# Substitutions in a minibinder against a Bacteroidales DUF1896 protein

Target, a DUF1896 domain-containing protein from Bacteroidales: MNNKKKNEGQTDFSYYGLYLLDYLRKNKFEQASDNAFIRERANRAAETYERARLEGTTSAGAQELAMNTLLEGLHYSKYAILREVVENEFADEVPETEREYFTQKLLPLVKNVFSIYDLSDDNFALSSDYDLLYTELTGAVVLYIEEYGV

Starting minibinder, 91 residues: DEEEDSDSDSDENAKKVFERFLERYRKFLRRFPKLLKKLFRILKEADEDGDEEAKEAAEARLEEIRKNVDKYLEYLARRLLKELREIKEDK

Predicted structure:
């Protein structure tokens, strides 16, 4: 009868907390295992929503502002950019069902490529630096495939 | 010409493929000097500060960039040749 309490997990997150957790997992951010970070950021997003509504902003506008708070500095993941390179440039070499595994395997081997780029800048994709990162990653993937195969 | 010719269609497709790859190459040439300037600034600052560890890291990063760029350019050429061959074979 009371077996539900035996199975209590760490999943008592708010709406914003659950959204952020799923987003962090999907994009392979290390913060996905940091429940305190998720709760703190979710609380800030909820406060942003409430403040906007009290100031007369529409429900849709307040939600947009809350999402900006929730995802600040998290718009560009190393995994997601490398995954985009694999999907766009190496679709013939890596079947769709294997692209997540291949990308995760490759990511630590190309980690240094990201070192001169600021992915926490929410405007990163609007800059020429995105194109330079994409170019270098493509070359790094070619190097990996030539040495180890897919 | 009064008759449709598959060789004419193949030539136009090959021209489009070649122009697409040229545009990728031009885009790279416009942007690559900015990357080099960023790295040379990092190297210069490390040298002025006497930070040999930062200098070595910057030099290693430049060599890594060179290897990755070389492979990207090889890849572009291989993709171009592959696509041109497929046009010839597909008519």
């Amino acid at each position: 009868m009371n077996n539900k309490k035996k199975n209590e997990g760490q999943t008592d997150f708010s709406y914003y907390g659950l959204y952020l957790l799923d987003y962090l997992r999907k994009n392979k951010f290390e913060q996905a295992s940091d429940n305190a970070f998720i709760r703190e950021r979710a609380n800030r997003a909820a406060e942003t929503y409430e403040r906007a509504r009290l100031e007369g902003t529409t429900s849709a506008g307040a939600q947009e502002l809350a999402m900006n708070t929730l995802l600040e500095g998290l718009h560009y993941s190393k995994y997601a950019i490398l995954r985009e390179v694999v999907e766009n440039e190496f679709a013939d070499e890596v079947p769709e069902t294997e692209r997540e595994y291949f990308t995760q395997k490759l990511l630590p081997l190309v980690k240094n490529v990201f070192s001169i780029y600021d992915l926490s800048d929410d405007n990163f994709a609007l800059s020429s630096d995105y194109d330079l990162l994409y170019t270098e990653l493509t070359g790094a993937v070619v190097l990996y495939i030539e040495e180890y195969g897919v | 010409d009064e008759e449709e010719d598959s060789d004419s269609d193949s030539d136009e497709n090959a021209k489009k493929v070649f122009e697409r790859f040229l545009e990728r190459y031009r885009k790279f040439l416009r942007r690559f000097p900015k990357l080099l300037k960023k790295l040379f600034r990092i190297l210069k600052e490390a040298d002025e500060d006497g930070d040999e560890e930062a200098k070595e890291a910057a030099e290693a990063r430049l060599e890594e960039i060179r290897k990755n760029v070389d492979k990207y350019l090889e890849y572009l050429a291989r993709r171009l040749l592959k696509e041109l061959r497929e046009i010839k074979e597909d008519k």

The site lay mainly along the target helix running through Asp129 to Glu146, where acidic side chains surrounded a stretch of small and nonpolar ones. The target's segment from Asn112 to Tyr117 and its acidic patch at Glu89, Asp92 and Glu93 completed the surface. The binder met it with two helices rich in arginine and lysine.

All structures and binding effects described here were predicted by computation, and none was measured in a laboratory. Each mutant was compared with the parent sequence, meaning the best design up to that point.

## 1. Arginine 24 to histidine

Changing the binder's arginine 24 to histidine was predicted to be harmful. Arg24, on the first helix, had formed a salt bridge with the target's Glu89, whereas His24 made no lasting contact. Histidine is shorter and mostly uncharged, which probably left it unable to hold the carboxylate. The substitution was dropped.

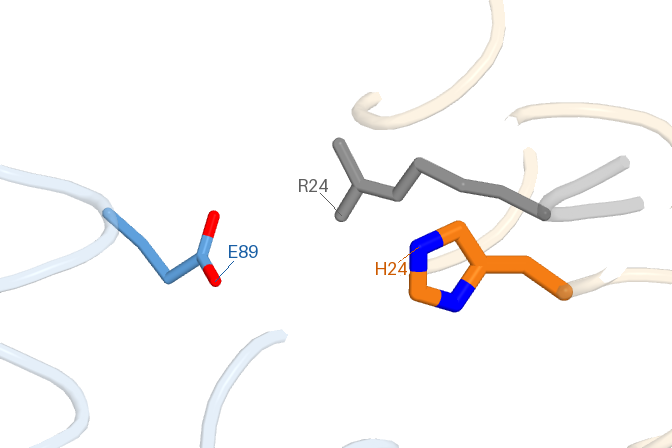
Arginine 24 to histidine, with the old side chain in gray, the new one in orange and the target's Glu89 in blue. Only one of the repeated predictions is pictured each time, with dashes for its possible hydrogen bonds; only those that persist from model to model count as bonds in the text.

## 2. Arginine 61 to tyrosine

Predicted affinity fell sharply on changing arginine 61 to tyrosine. From the binder's second helix, Arg61 had paired with the target's Glu136, hydrogen-bonded to the backbone of Val113 and rested against Val113 and Ile116. The mutant could not be placed reliably on the target, plausibly because a neutral ring cannot replace that charged network. Arg61 stayed.

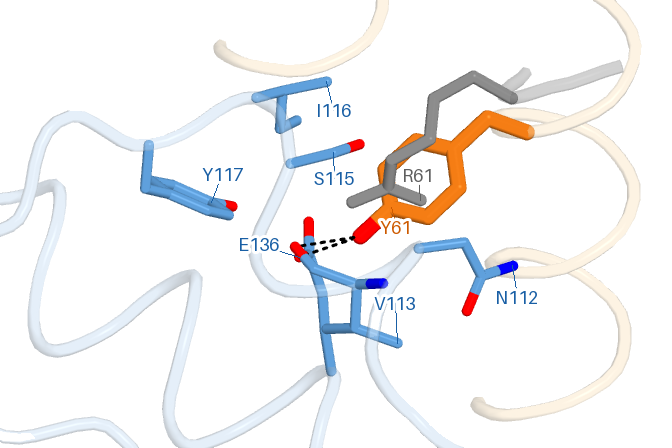
Arginine 61 to tyrosine, among target residues including Val113, Ile116 and Glu136.

## 3. Arginine 61 to leucine

The calculation strongly disfavored arginine 61 to leucine, and no dependable bound arrangement emerged. Leucine might imitate the nonpolar stem of arginine, but it can form neither the salt bridge to the target's Glu136 nor the hydrogen bond to Val113. Nonpolar contact alone appeared insufficient, and the parent sequence stood.

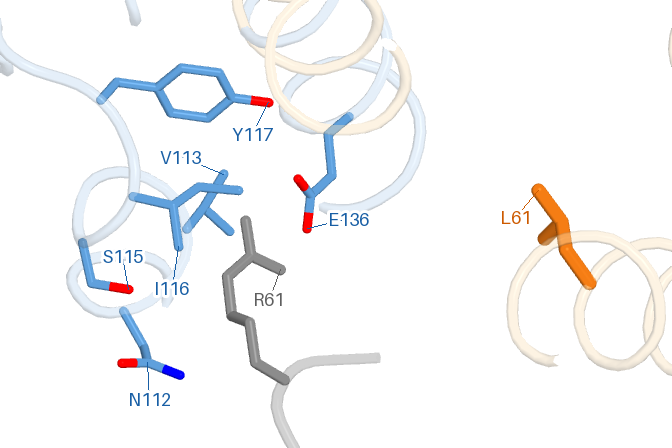
Arginine 61 to leucine, with the mutant laid onto the parent's pose near the target's Val113, Ile116 and Glu136.

## 4. Glutamate 64 to tyrosine

Changing glutamate 64 to tyrosine, on the second helix, was expected to give a weaker binder. Glu64 had hydrogen-bonded to the target's Asn112 while sitting near the like charge of Glu136. Tyr64 leaned on the target's Leu143 instead. Other contacts came and went, and the binder's Asn68 lost its hydrogen bond to the target's Glu136. The lost polar bonds may have outweighed any relief of repulsion. Glu64 was retained.

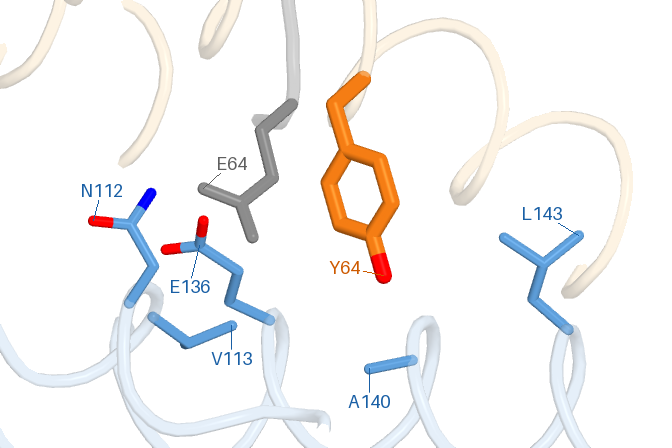
Glutamate 64 to tyrosine, near the target's Asn112, Glu136 and Leu143.

## 5. Asparagine 68 to aspartate

The modelled interaction got much weaker with asparagine 68 to aspartate. Asn68, on the second helix, had touched the target's Glu136 and Ala140 and hydrogen-bonded to the former. Aspartate has nearly the same shape but trades a hydrogen-bond donor for a negative charge, which probably repelled Glu136. The mutant lacked a trustworthy placement and was set aside.

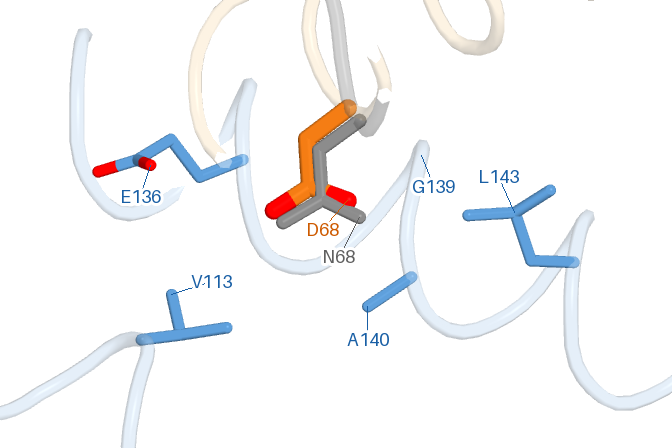
Asparagine 68 to aspartate, with the target's Glu136, Gly139 and Ala140.

## 6. Tyrosine 72 to arginine

Tyrosine 72 to arginine was predicted to be very harmful. The ring of Tyr72, on the second helix, had lain against the target's Thr135 and Thr138, and with arginine the position of the binder became uncertain. A flexible, charged side chain was probably a poor cover for these threonines, despite the acidic surroundings. Tyr72 remained.

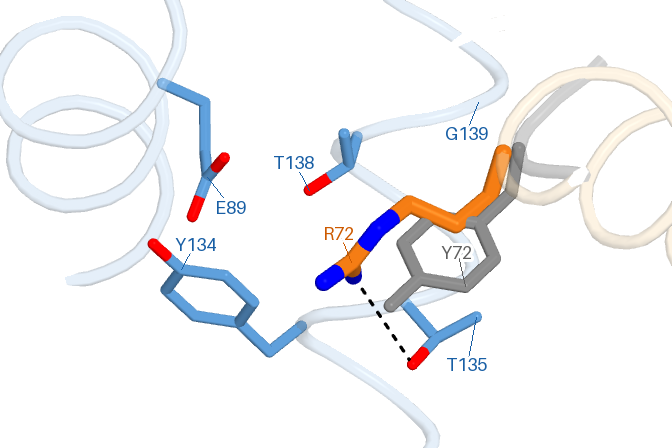
Tyrosine 72 to arginine, with the target's Glu89, Thr135 and Thr138.

## 7. Arginine 24 to tyrosine

With arginine 24 changed to tyrosine, predicted affinity fell steeply. The salt bridge to the target's Glu89 disappeared, and Tyr24 found no stable partner. Together with the histidine mutant, this suggested a need for a long, positive side chain, although the contacts did not explain why tyrosine cost more. The parent sequence was unchanged.

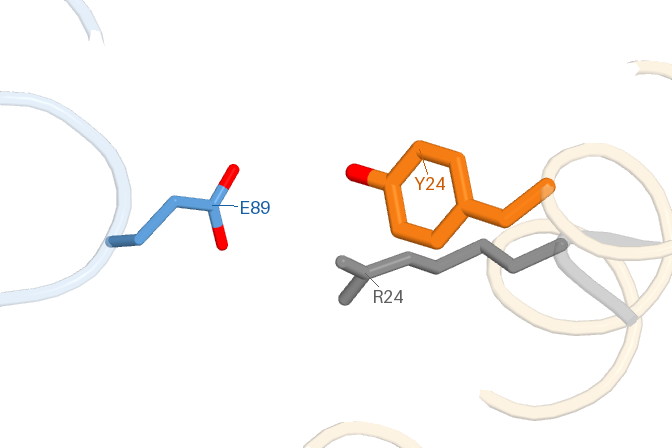
Arginine 24 to tyrosine, shown with the target's Glu89.

## 8. Arginine 61 to tryptophan

Arginine 61 to tryptophan was expected to make a far weaker binder. No convincing complex was obtained. Tryptophan can donate a hydrogen bond, but it is rigid and has no charge to offer the target's Glu136. As with tyrosine and leucine, hydrophobic bulk seemed unable to stand in for Arg61, which was kept.

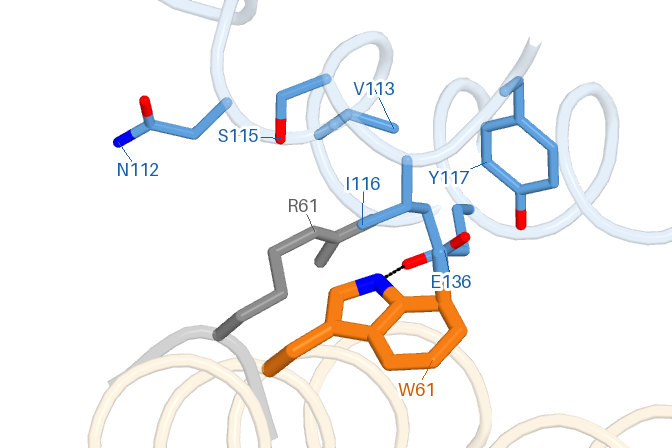
Arginine 61 to tryptophan, near the target's Val113, Ile116 and Glu136.

## 9. Glutamate 74 to arginine

Glutamate 74 to arginine was heavily disfavored by the calculation. Glu74, on the second helix, had sat close to the target's Glu146, so reversing its charge could in principle have turned repulsion into attraction. Yet the mutant had no well-defined binding mode, a result the contacts did not explain. It was not carried forward.

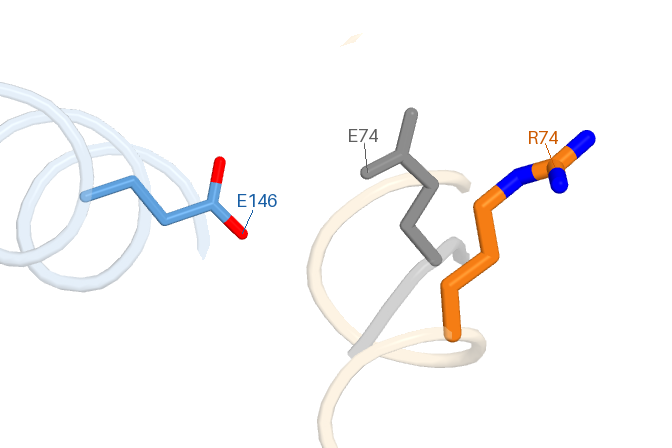
Glutamate 74 to arginine, shown with the target's Glu146.

## 10. Asparagine 68 to tyrosine

Predicted affinity rose on changing asparagine 68 to tyrosine. The hydrogen bond to the target's Glu136 and the contact with Ala140 were lost, but the ring lay across Glu136, Gly139 and Leu143, and Tyr68 hydrogen-bonded to the backbone of the target's Thr135. Glycine leaves a shallow hollow on a helix, which a flat ring may have filled better than asparagine.

The binder's first helix also changed its contacts. Arg24 gained a bond to the backbone of the target's Glu89, and Leu35 and Lys38 reached the target's Glu136 and Tyr117 respectively, while the binder's Arg31 and Leu39 lost some packing. This mutant became the parent sequence.

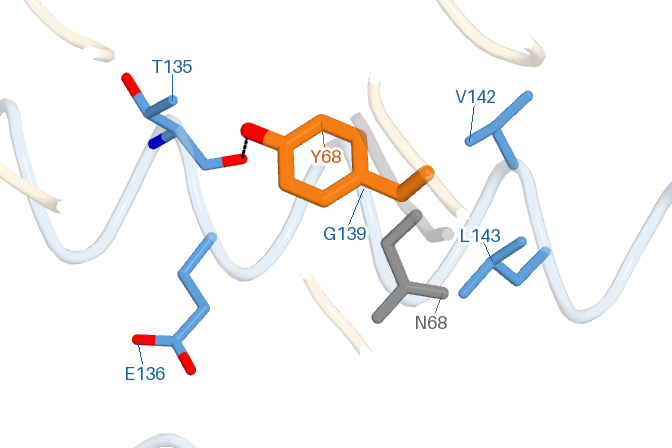
Asparagine 68 to tyrosine, with the old binder laid onto the new pose beside the target's Thr135, Glu136, Gly139 and Leu143.

## 11. Arginine 61 to histidine

Arginine 61 to histidine made the modelled interaction much weaker. In the new parent, Arg61 hydrogen-bonded to the target's Ser115 and the backbones of Asn112 and Val113, besides pairing with Glu136. His61 still touched the target's Asn112, Val113 and Ile116 but made none of those polar links, the likely cause of the decline. The binder's Arg24 and Tyr72 also lost hydrogen bonds to the target's Glu89. The mutant was discarded.

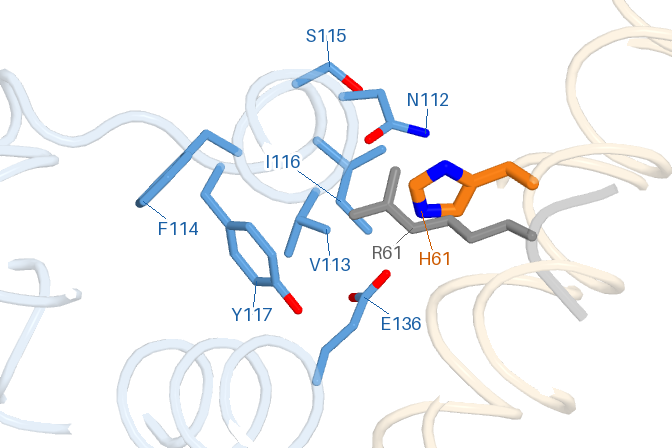
Arginine 61 to histidine, with the target's Asn112 through Tyr117 and Glu136.

## 12. Isoleucine 65 to alanine

Changing isoleucine 65 to alanine was predicted to be helpful. Ile65, on the second helix, had only grazed the target's Glu136, and Ala65 had no persistent contact, so no new interaction explained the gain. Alanine favors helices, and removing a branched, nonpolar side chain may also have eased the fit around that glutamate. Ala65 joined Tyr68 in the parent sequence.

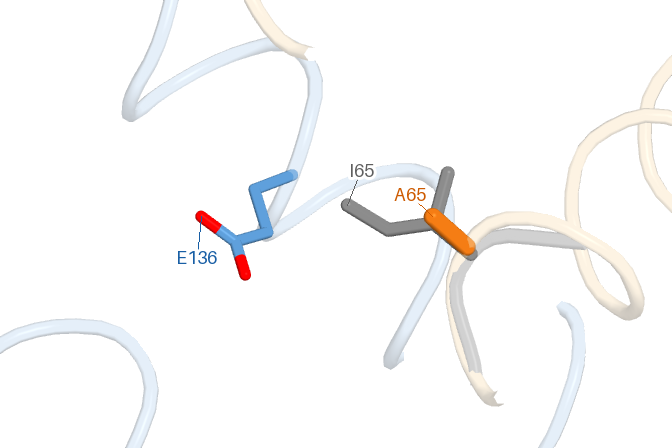
Isoleucine 65 to alanine, shown with the target's Glu136.

## 13. Arginine 61 to glutamine

A large fall in predicted affinity followed the change of arginine 61 to glutamine. Gln61 hydrogen-bonded to the target's Glu136 and the backbone of Asn112, but the salt bridge, the bonds to Val113 and Ser115, and the close packing were gone. Polarity without the reach and charge of arginine apparently fell short, and Arg61 stayed in place.

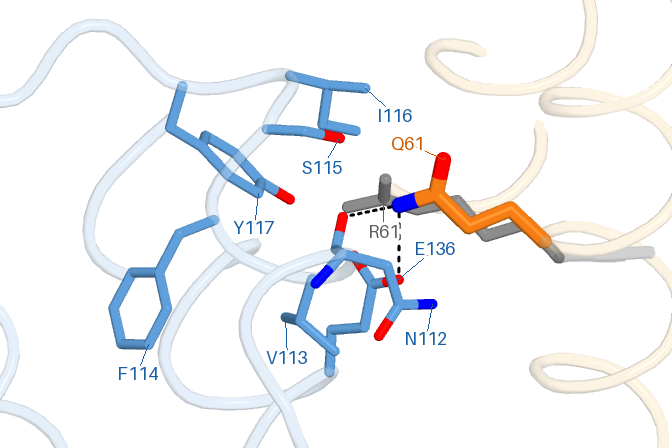
Arginine 61 to glutamine, with the target's Asn112 through Tyr117 and Glu136.

## 14. Tyrosine 75 to phenylalanine

The calculation disfavored tyrosine 75 to phenylalanine. Tyr75, on the second helix, had hydrogen-bonded to the target's Glu93 and the backbone of Glu89 while nestling against Phe90, Glu93 and Val142. Phenylalanine kept only the packing with Phe90 and Glu93. Since the two side chains differ by just a hydroxyl, that group probably anchored the ring. Tyr75 was retained.

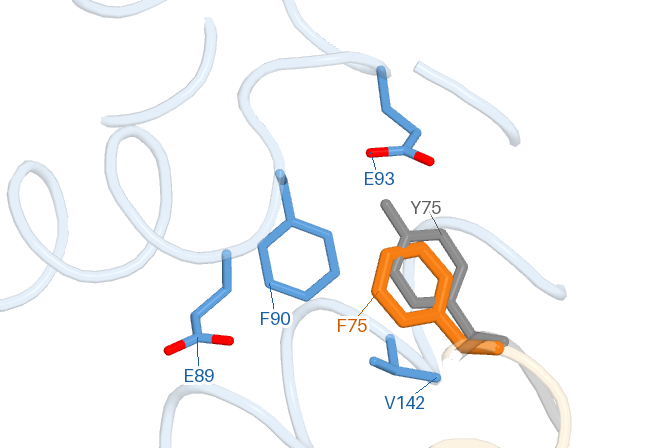
Tyrosine 75 to phenylalanine, among the target's Glu89, Phe90, Glu93 and Val142.

## 15. Phenylalanine 28 to tryptophan

Phenylalanine 28 to tryptophan was predicted to be severely harmful. Phe28, on the first helix, had rested on the target's Thr135. Trp28 kept that contact, bonded to the same residue's backbone and reached the target's Thr138, but the binder's Tyr72 lost its hydrogen bond to the target's Glu89. The larger ring may have crowded its neighbors, though the contacts, mostly gains, did not account for so large a penalty. The substitution was rejected.

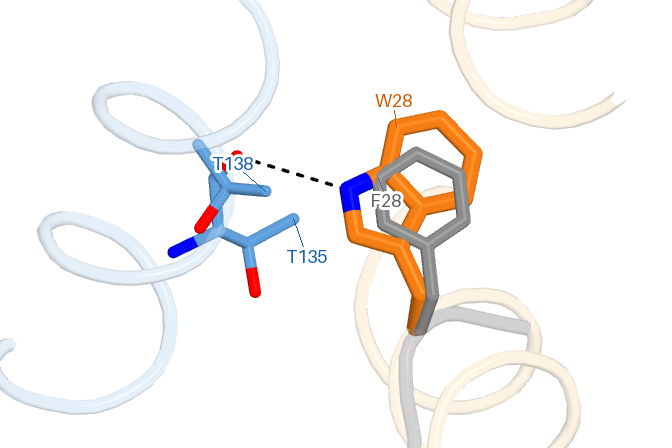
Phenylalanine 28 to tryptophan, beside the target's Thr135 and Thr138.

## 16. Arginine 61 to histidine, alongside Ala65

In the parent carrying both Ala65 and Tyr68, arginine 61 to histidine was again expected to give a much weaker binder. This time His61 hydrogen-bonded to the target's Glu136 and touched Val113, Ile116 and Glu136. It still lacked the salt bridge and the bonds to Asn112, Val113 and Ser115, which suggested that packing could not make up for them. The binder's Lys71 also lost contact with the target's Glu146. The parent sequence was kept.

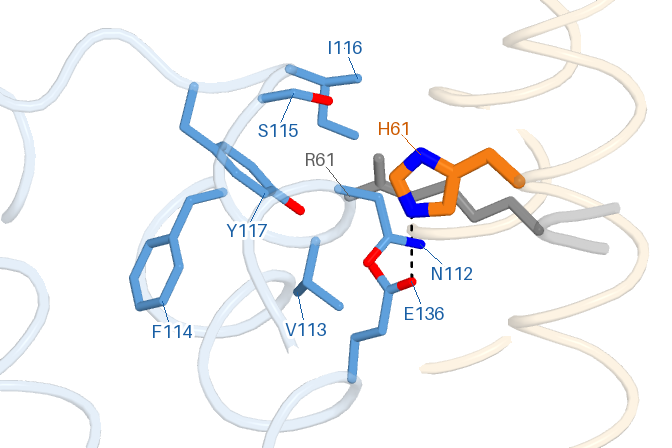
Arginine 61 to histidine, near the target's Asn112 through Tyr117 and Glu136.

## The final design

The best sequence overall: DEEEDSDSDSDENAKKVFERFLERYRKFLRRFPKLLKKLFRILKEADEDGDEEAKEAAEARLEEARKYVDKYLEYLARRLLKELREIKEDK

It carried isoleucine 65 to alanine and asparagine 68 to tyrosine. Its interface was modelled with confidence, and the calculation favored it by a wide margin over the starting design.

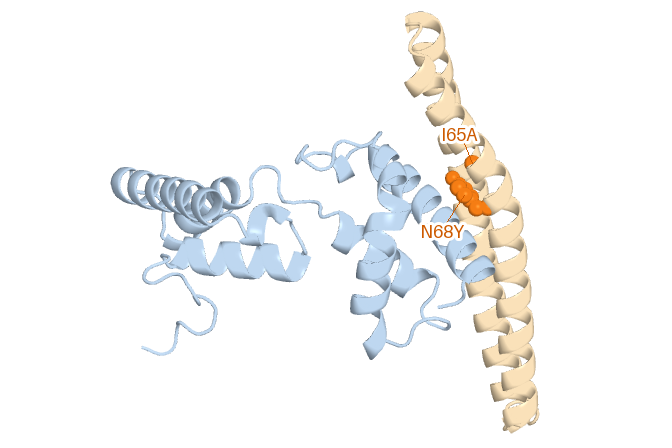
The whole final complex, with the target in pale blue, the binder in pale orange and the substituted side chains, Ala65 and Tyr68, as orange spheres.

## What the target wanted from a binder

The predictions favored long, positive side chains placed against particular target carboxylates. The clearest case was the binder's Arg61, which linked the target's Glu136 to the segment around Val113, and for which every replacement tried was strongly disfavored. Binder position 24 likewise preferred arginine, opposite the target's Glu89. The binder's Arg31, Lys38, Arg78 and Arg79 formed further salt bridges but were never varied.

Between these charges, the calculation favored aromatic rings of the appropriate size and polarity: Tyr68 over the target's Gly139, Tyr72 against its Thr138, Phe28 on its Thr135, and Tyr75 with a hydroxyl for its Glu89 backbone and Glu93. At binder position 65, small alanine was preferred to isoleucine.

The predictions argued against removing Arg24 or Arg61, placing an acid at binder position 68, putting arginine at 72, enlarging Phe28 or taking the hydroxyl from Tyr75. They also cautioned against assuming that nearby like charges need fixing, since the replacements tried for the binder's Glu64 and Glu74 both lowered predicted affinity.